# A nanobody against the rhodanese domain of tRNA 2-selenouridine synthase

The starting design was a nanobody that sat on a helical face of the rhodanese domain of *Salmonella typhimurium* tRNA 2-selenouridine synthase. All structures and effects on binding described here came from calculation, with nothing measured. Residues are numbered sequentially along each chain.

Target: LLADTPLIDVRAPIEFEQGAMPGAINLPLMMDDERAAVGTCYKRQGADAALALGHRLVCGDIRQQRLEAWKAAYQRFPNGYLCCARGGQRSHIVQRWLQETGIDCPLIEGGYKALRQTAIQATW

Starting nanobody: QVQLQESGGGLVQPGGSLRLSCAASGTSLSDYSTGWYRQAPGKERELVASILLEDVIVYAESVEGRFTISRDNVKNTLYLQMNSLKPEDTAMYYCRDGRYDSWGQGTQVTVSS

Structure prediction before any mutation:
């Protein structure tokens, strides 16, 4: 069932490489170096600082380029869903940015981790 | 057309040092993130160090304290100073330009045990 649903995976490339649902397309909110920097910031300065750093790193032309890629993917797959790792914060950010342009792209609640658990149970 | 040319790799004994260079054309390394990645045979390419927007610098945990990334904006060249090299640092090292997601051909670093 879920394998037939188009998925836009907004996780970093290394996360996608380590495991993704079949047919998912990786269009990251943060690249590997950006995610590493934000992760380090989270450990050292906490969640609020990490969020602020993420918005500083993904802004301006970079934000617009990634937004255009998500919009193009939605136009190709208008029934697609957004997903990311546990918590889903990255997919909520992308969803909000798309919504600001008039596109309502739904999320997979629980992100990739929830989809993996469902797929594992289905294949038992 | 973006071109990235890495150099400075080679064979070195454990504990030794090397300095990698990446000369760029067709892009300005100061405009977006730029960094070094490495790939050992049979492994996935991994981040080594990167200079991000607003000059935020990140290192992989395995190299922090031993490697230093720097950039010369006049020469449009990225550097990686590698000290206290270990056999585990053996890999092909690639320079990446974040504006165009472009990669060089790589330079081999081999740390003999």
């Amino acid at each position: 069932l879920l394998a037939d649903t188009p998925l836009i995976d907004v996780r970093a490339p290394i996360e996608f490489e380590q495991g993704a649902m079949p047919g998912a397309i990786n269009l990251p909110l943060m690249m590997d170096d950006e995610r590493a920097a934000v992760g380090t910031c989270y450990k050292r300065q906490g969640a609020d600082a990490a969020l602020a750093l993420g918005h500083r790193l993904v802004c301006g032309d970079i934000r617009q380029q990634r937004l255009e890629a998500w919009k193009a993917a939605y136009q190709r797959f208008p029934n697609g869903y957004l997903c990311c790792a546990r918590g889903g914060q990255r997919s909520h950010i992308v969803q909000r940015w798309l919504q600001e342009t008039g596109i309502d792209c739904p999320l997979i609640e629980g992100g990739y981790k929830a989809l993996r658990q469902t797929a594992i149970q289905a294949t038992w | 057309q973006v071109q990235l040319q890495e150099s400075g790799g080679g064979l070195v004994q454990p504990g030794g040092s090397l300095r990698l260079s990446c000369a760029a054309s067709g892009t300005s390394l100061s405009d977006y993130s730029t960094g070094w990645y490495r790939q050992a045979p049979g492994k996935e390419r991994e981040l080594v160090a990167s200079i991000l927007l607003e000059d935020v610098i990140v290192y992989a945990e395995s190299v922090e304290g031993r490697f230093t990334i720097s950039r010369d904006n006049v020469k449009n060249t990225l550097y990686l100073q590698m000290n206290s090299l270990k056999p585990e640092d053996t890999a092909m090292y690639y320079c990446r330009d974040g504006r165009y997601d472009s990669w060089g051909q790589g330079t081999q670093v081999t740390v003999s045990s």

The binder's L47, S50, L52 and R96 gathered around target D33, with S50 hydrogen-bonded to it and R96 forming a salt bridge. In CDR2, L53 lay against target L57, V58 covered target A36 and A37, and E54 paired with target R56. In CDR1, Y32 reached target D61 and I62. Framework E64 paired with target R44, while framework E44 lay near the like-charged target E17.

## CDR1 and the framework edge

The mutant S28T/Y32L/Y100R was predicted to bind better and became the incumbent. Leucine gave up the tyrosine's hydrogen bond to target D61 and its packing on I62, and none of the three new residues held a steady contact. Elsewhere, binder E44 traded its proximity to target E17 for a hydrogen bond and packing with Q18, and binder L52 reached target L57, although the E54 and R96 salt bridges disappeared. The gain may have come from this resettling, but no single substitution could be credited.

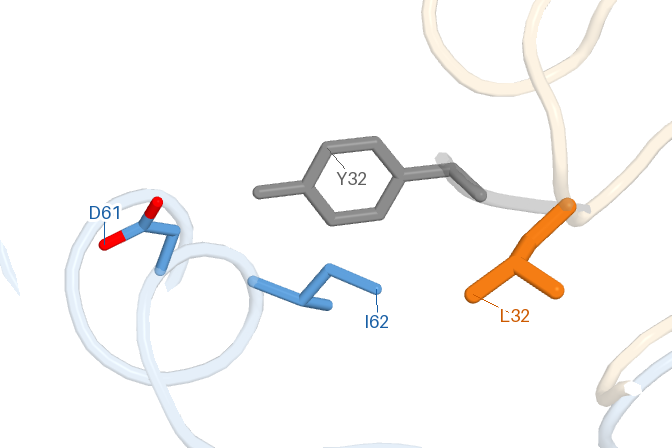
Y32L beside target D61 and I62, with the old side chain gray, the new one orange and target residues blue. Each close-up shows one of several predicted models, with close polar atoms joined by dashes; the discussion ignores those that don't recur across predictions.

## CDR2 and its CDR3 neighbor

With L53M/D55L/V56A, the modelled interaction got weaker. In the incumbent, binder D55 paired with target R56, and binder V56 rested on target L53. Leucine at 55 packed on R56 and L57 but could not compensate the charge, alanine at 56 only grazed target A37, and methionine at 53 kept L57 while losing R56. Binder E44 also left Q18 for E17, so several losses probably added up.

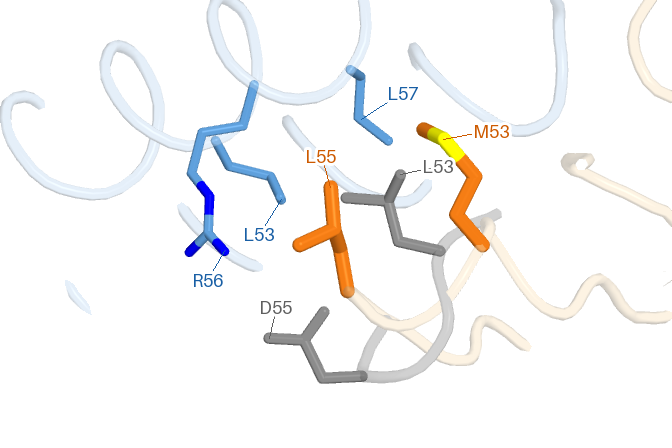
D55L and L53M near target L53, R56 and L57.

V56S/V58L/R99Y underperformed badly in silico. No reliable pose emerged, so only the former contacts could be read: V56 on target L53, V58 on A36 and A37, and CDR3's R99 on I62. A polar serine and a reshaped side chain at 58 may have suited those nonpolar surfaces poorly.

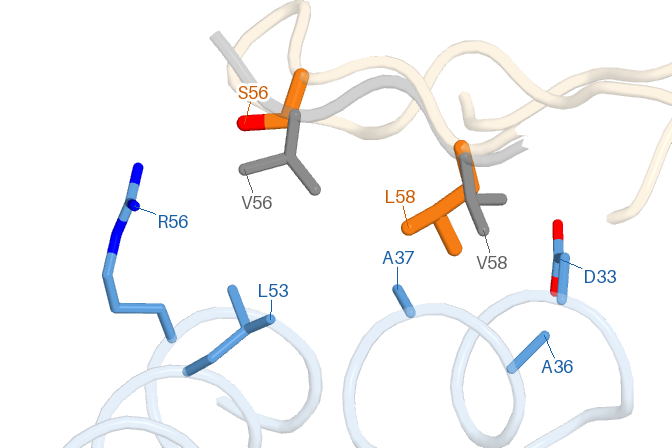
V58L and V56S laid onto the incumbent's pose, with target D33, A36, A37, L53 and R56.

Predicted affinity was far lower for L52F/V58I/R99N, whose placement was also uncertain. Binder L52 had fitted against target D33, E34 and L57, where a rigid phenyl ring might not fit. Asparagine at 99 also offered less reach toward target I62.

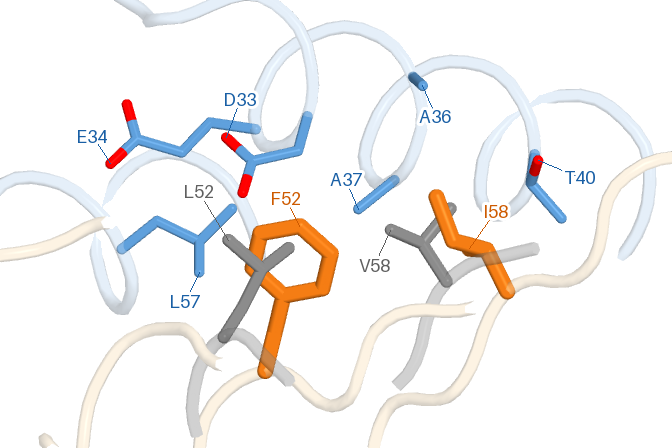
L52F and V58I among target D33, E34, A36, A37, T40 and L57.

S50P/L53A/V56T was much inferior by the score and could not be docked with confidence. Proline lacked the hydroxyl that had bonded to target D33, alanine shortened the side chain covering R56 and L57, and threonine added polarity opposite target L53. Any of these could have contributed.

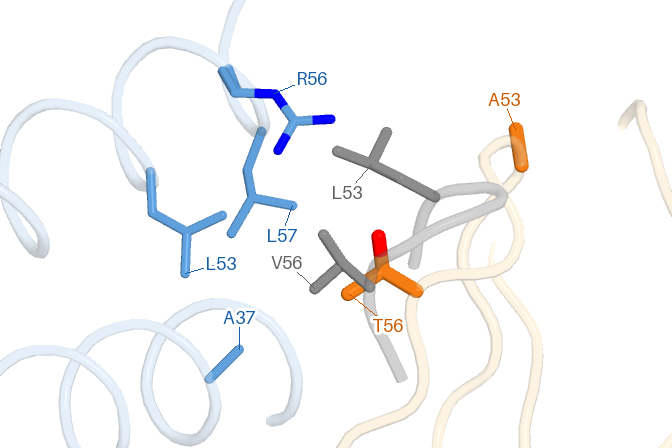
V56T and L53A superimposed on the incumbent's pose, with target A37, L53, R56 and L57.

The mutant L53N/V58I/R99I was predicted to bind worse. Asparagine merely brushed target R56 and L57, which leucine had covered. Isoleucine at 58 kept A37 but lost A36, and isoleucine at 99 left I62. The binder's D55 salt bridge and E44 contacts with target Q18 also went, and new packing by binder L32 and V56 apparently did not compensate.

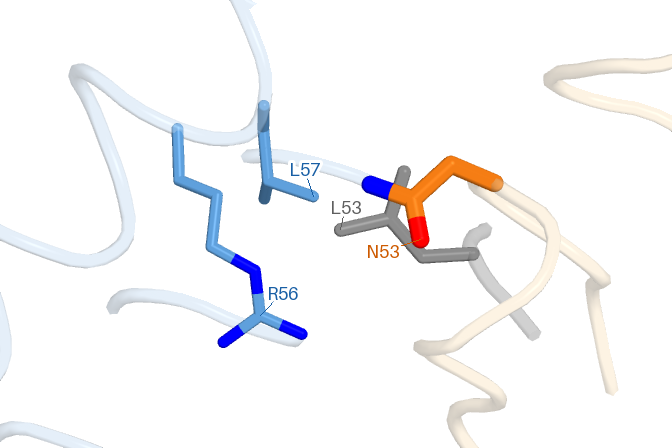
L53N facing target R56 and L57.

L52S/D55S/R99I made the modelled interaction much weaker and left the binding mode unresolved. The two serines removed both a leucine that spanned three target residues and the charge that paired with target R56, plausibly undermining CDR2 in two places.

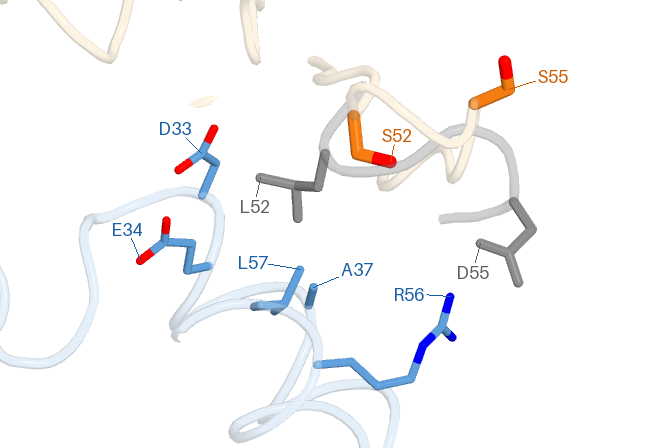
L52S and D55S laid onto the incumbent's pose, with target D33, E34, A37, R56 and L57.

For L52E/D55R/V58I, predicted affinity fell sharply, and no dependable complex was obtained. In the incumbent's orientation, glutamate would have faced the acidic target D33 and E34, and arginine would have faced target R56. Repulsion at both sites was a reasonable inference.

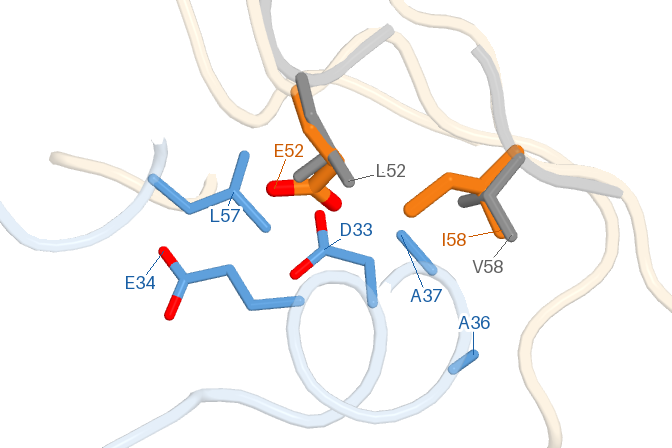
L52E and V58I overlaid on the incumbent's pose, with target D33, E34, A36, A37 and L57.

S50T/D55Q/R99Y was predicted to bind far worse, with no settled pose. Threonine kept a hydroxyl but added a methyl group where serine had sat close against target D33. Glutamine could not replace the charge opposite R56, and tyrosine displaced the arginine that had touched I62.

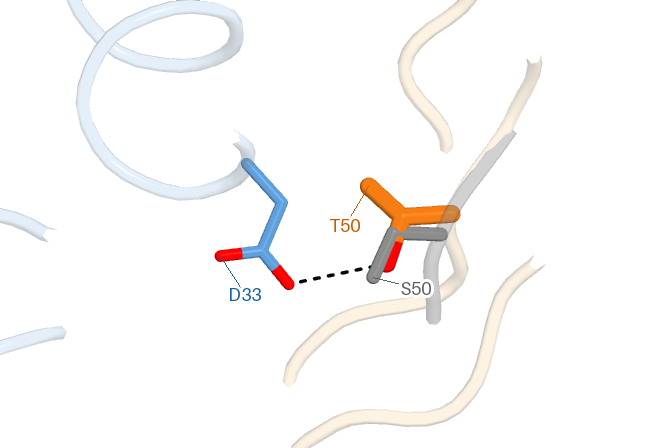
S50T next to target D33.

L52G/L53A/R99K underperformed by a wide margin in silico, and its position was indeterminate. Lysine preserved the charge at 99, but both leucines that had lain on target L57 were stripped away, probably costing much of the nonpolar contact.

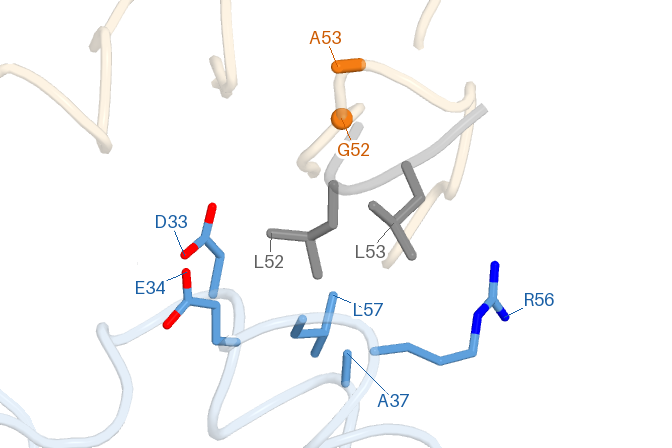
L52G and L53A laid onto the incumbent's pose, with target D33, E34, A37, R56 and L57.

By the score, S50D/D55V/V58D was far inferior, and it had no credible pose. It put one carboxylate beside target D33 and another over A36 and A37, while removing the one that paired with R56. The negative charge thus seemed to have moved to surfaces ill suited to it.

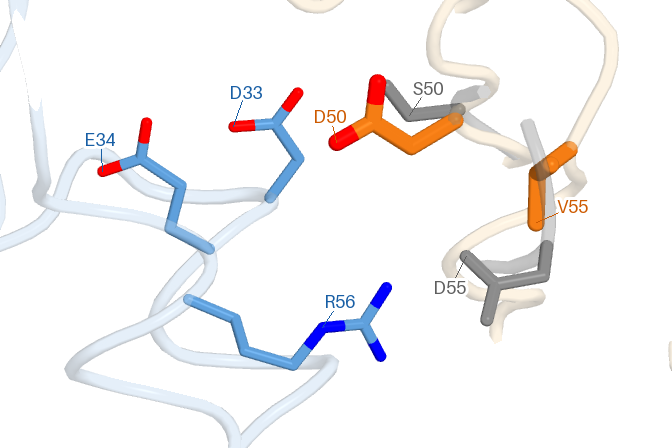
D55V and S50D superimposed on the incumbent's pose, with target D33, E34 and R56.

Predicted affinity was much lower with D55E/V58I/R99I, which could not be placed reliably. Glutamate retained the charge that had served target R56, and both isoleucines had appeared in the milder L53N mutant. The extra length at 55 may have mattered, but the known contacts did not explain so large a drop.

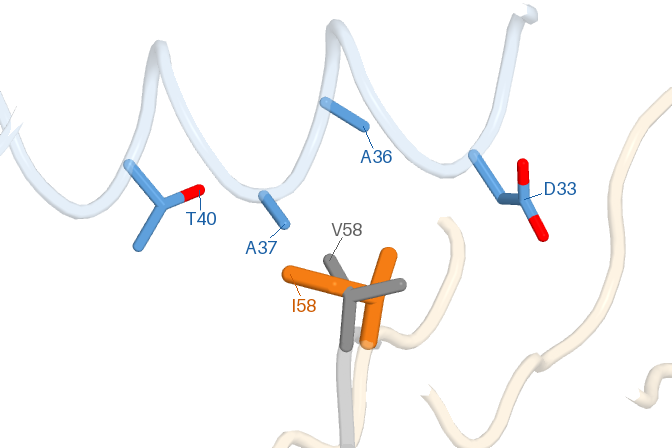
V58I near target D33, A36, A37 and T40.

The modelled interaction got far weaker with S50P/L53Y/R99T, and the pose was uncertain. Proline again removed the hydroxyl directed at target D33, tyrosine brought a bulky ring to R56 and L57, and threonine shortened the side chain that had reached I62.

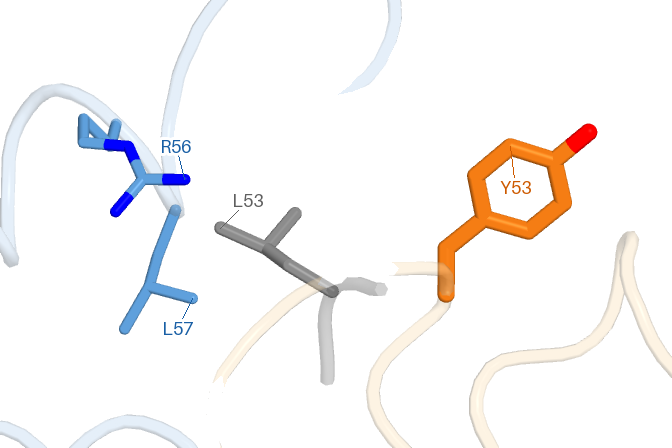
L53Y overlaid on the incumbent's pose, with target R56 and L57.

L52E/V58T/R99I was predicted to bind much worse and gave no trustworthy arrangement. Glutamate would again have approached target D33 and E34, while threonine, though shaped like valine, offered a hydroxyl to two target alanines. The incumbent stayed in place.

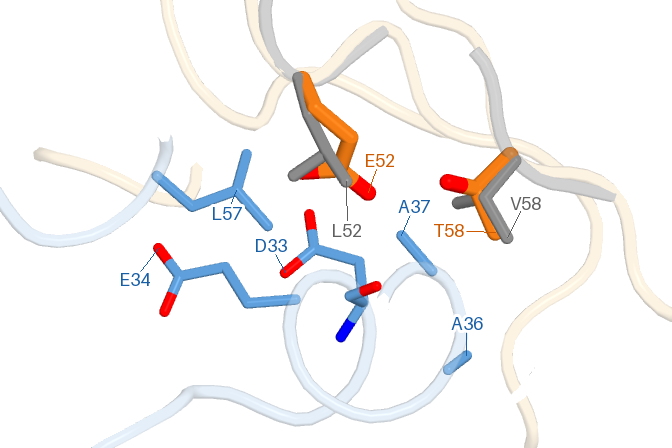
L52E and V58T laid onto the incumbent's pose, with target D33, E34, A36, A37 and L57.

## CDR1 and the central interface

L29F/L32Y/T34V outperformed the incumbent in silico and replaced it. Where leucine had made no steady contact, the restored tyrosine hydrogen-bonded to target E34 and the backbone of L57, and packed on E34, L57 and I62. Binder S33 gained a hydrogen bond to target D33, and binder V58 extended its packing to that residue. Meanwhile, binder E44 lost its hydrogen bond to target Q18, and R99 left I62.

Neither F29 nor V34 held a steady contact with the target. They may have shaped the loop so that tyrosine sat more productively than at the start, when a mutant lacking it had come out ahead, but no variant separated these effects.

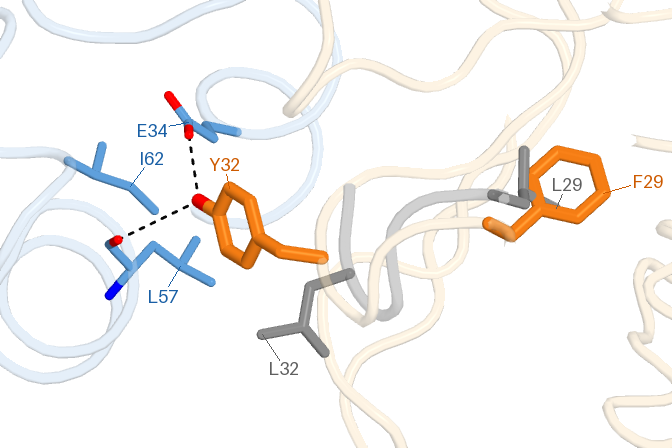
L32Y and L29F, with target E34, L57 and I62.

Y32Q/S50G/R99L was far inferior by the score, with no well-defined pose. Glutamine could form hydrogen bonds but lacked the ring that had covered target L57 and I62. Glycine removed a bond to target D33, and leucine abolished the salt bridge that R99 made with target D61 in this incumbent.

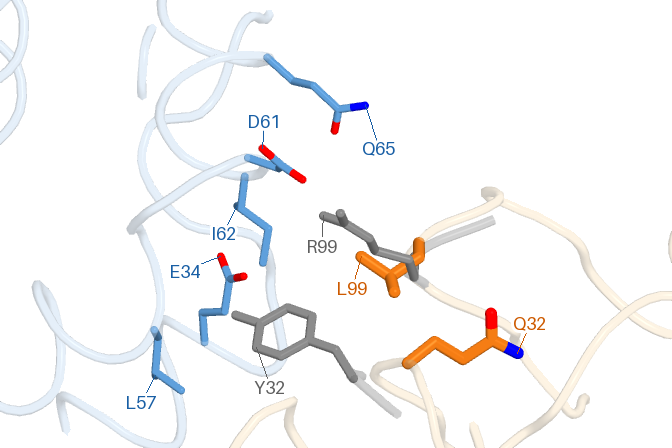
Y32Q and R99L superimposed on the incumbent's pose, with target E34, L57, D61, I62 and Q65.

With L52Y/L53F/V58L, predicted affinity was far lower and the orientation unresolved. All three side chains grew where the originals had already packed against target D33, E34, A36, A37, R56 and L57. Crowding was a plausible cause.

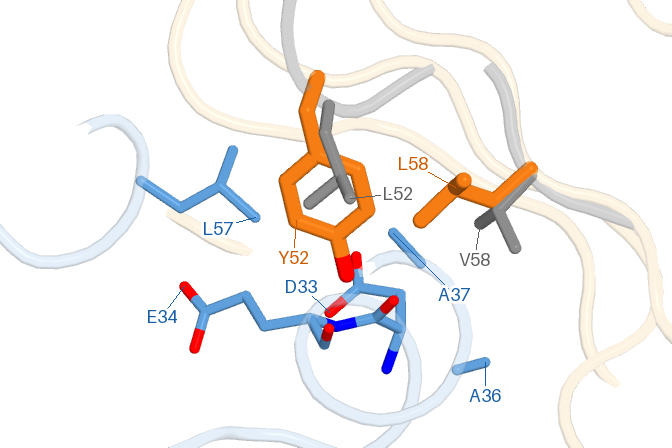
L52Y and V58L laid onto the incumbent's pose, with target D33, E34, A36, A37 and L57.

## The assembled interface

The best design was the L29F/L32Y/T34V mutant, which differed from the start by S28T/L29F/T34V/Y100R. It was predicted to bind far better than the starting nanobody, and its modelled interface was moderately confident. None of those four residues made steady target contacts, suggesting that they acted indirectly.

Final nanobody: QVQLQESGGGLVQPGGSLRLSCAASGTTFSDYSVGWYRQAPGKERELVASILLEDVIVYAESVEGRFTISRDNVKNTLYLQMNSLKPEDTAMYYCRDGRRDSWGQGTQVTVSS

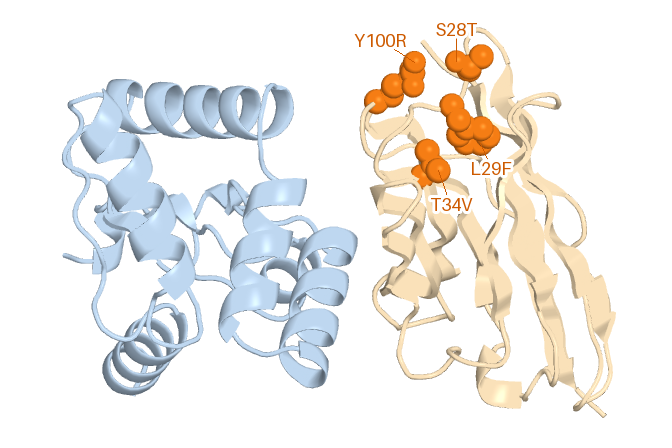
The final complex, with the target pale blue, the binder pale orange and side chains that differ from the start as orange spheres.

The predictions favored small hydroxyl side chains at binder positions 33 and 50 to hydrogen-bond with target D33, flanked by L47. They favored leucines at 52 and 53 over target L57, valine at 56 against target L53, and valine at 58 over target A36 and A37. Tyrosine at 32, accompanied by F29 and V34, supplied both packing and hydrogen bonds around target E34, L57 and I62. Complementary charges completed the interface, with binder D55, E61, E64 and R99 meeting target R56, K43, R44 and D61, respectively.

The predictions disfavored mutants that put acids near target D33 and E34, removed or reversed the charge facing R56, or shrank, enlarged or polarized the aliphatic side chains of CDR2. Because substitutions always came in threes, these preferences were better supported for the surface as a whole than for any one position.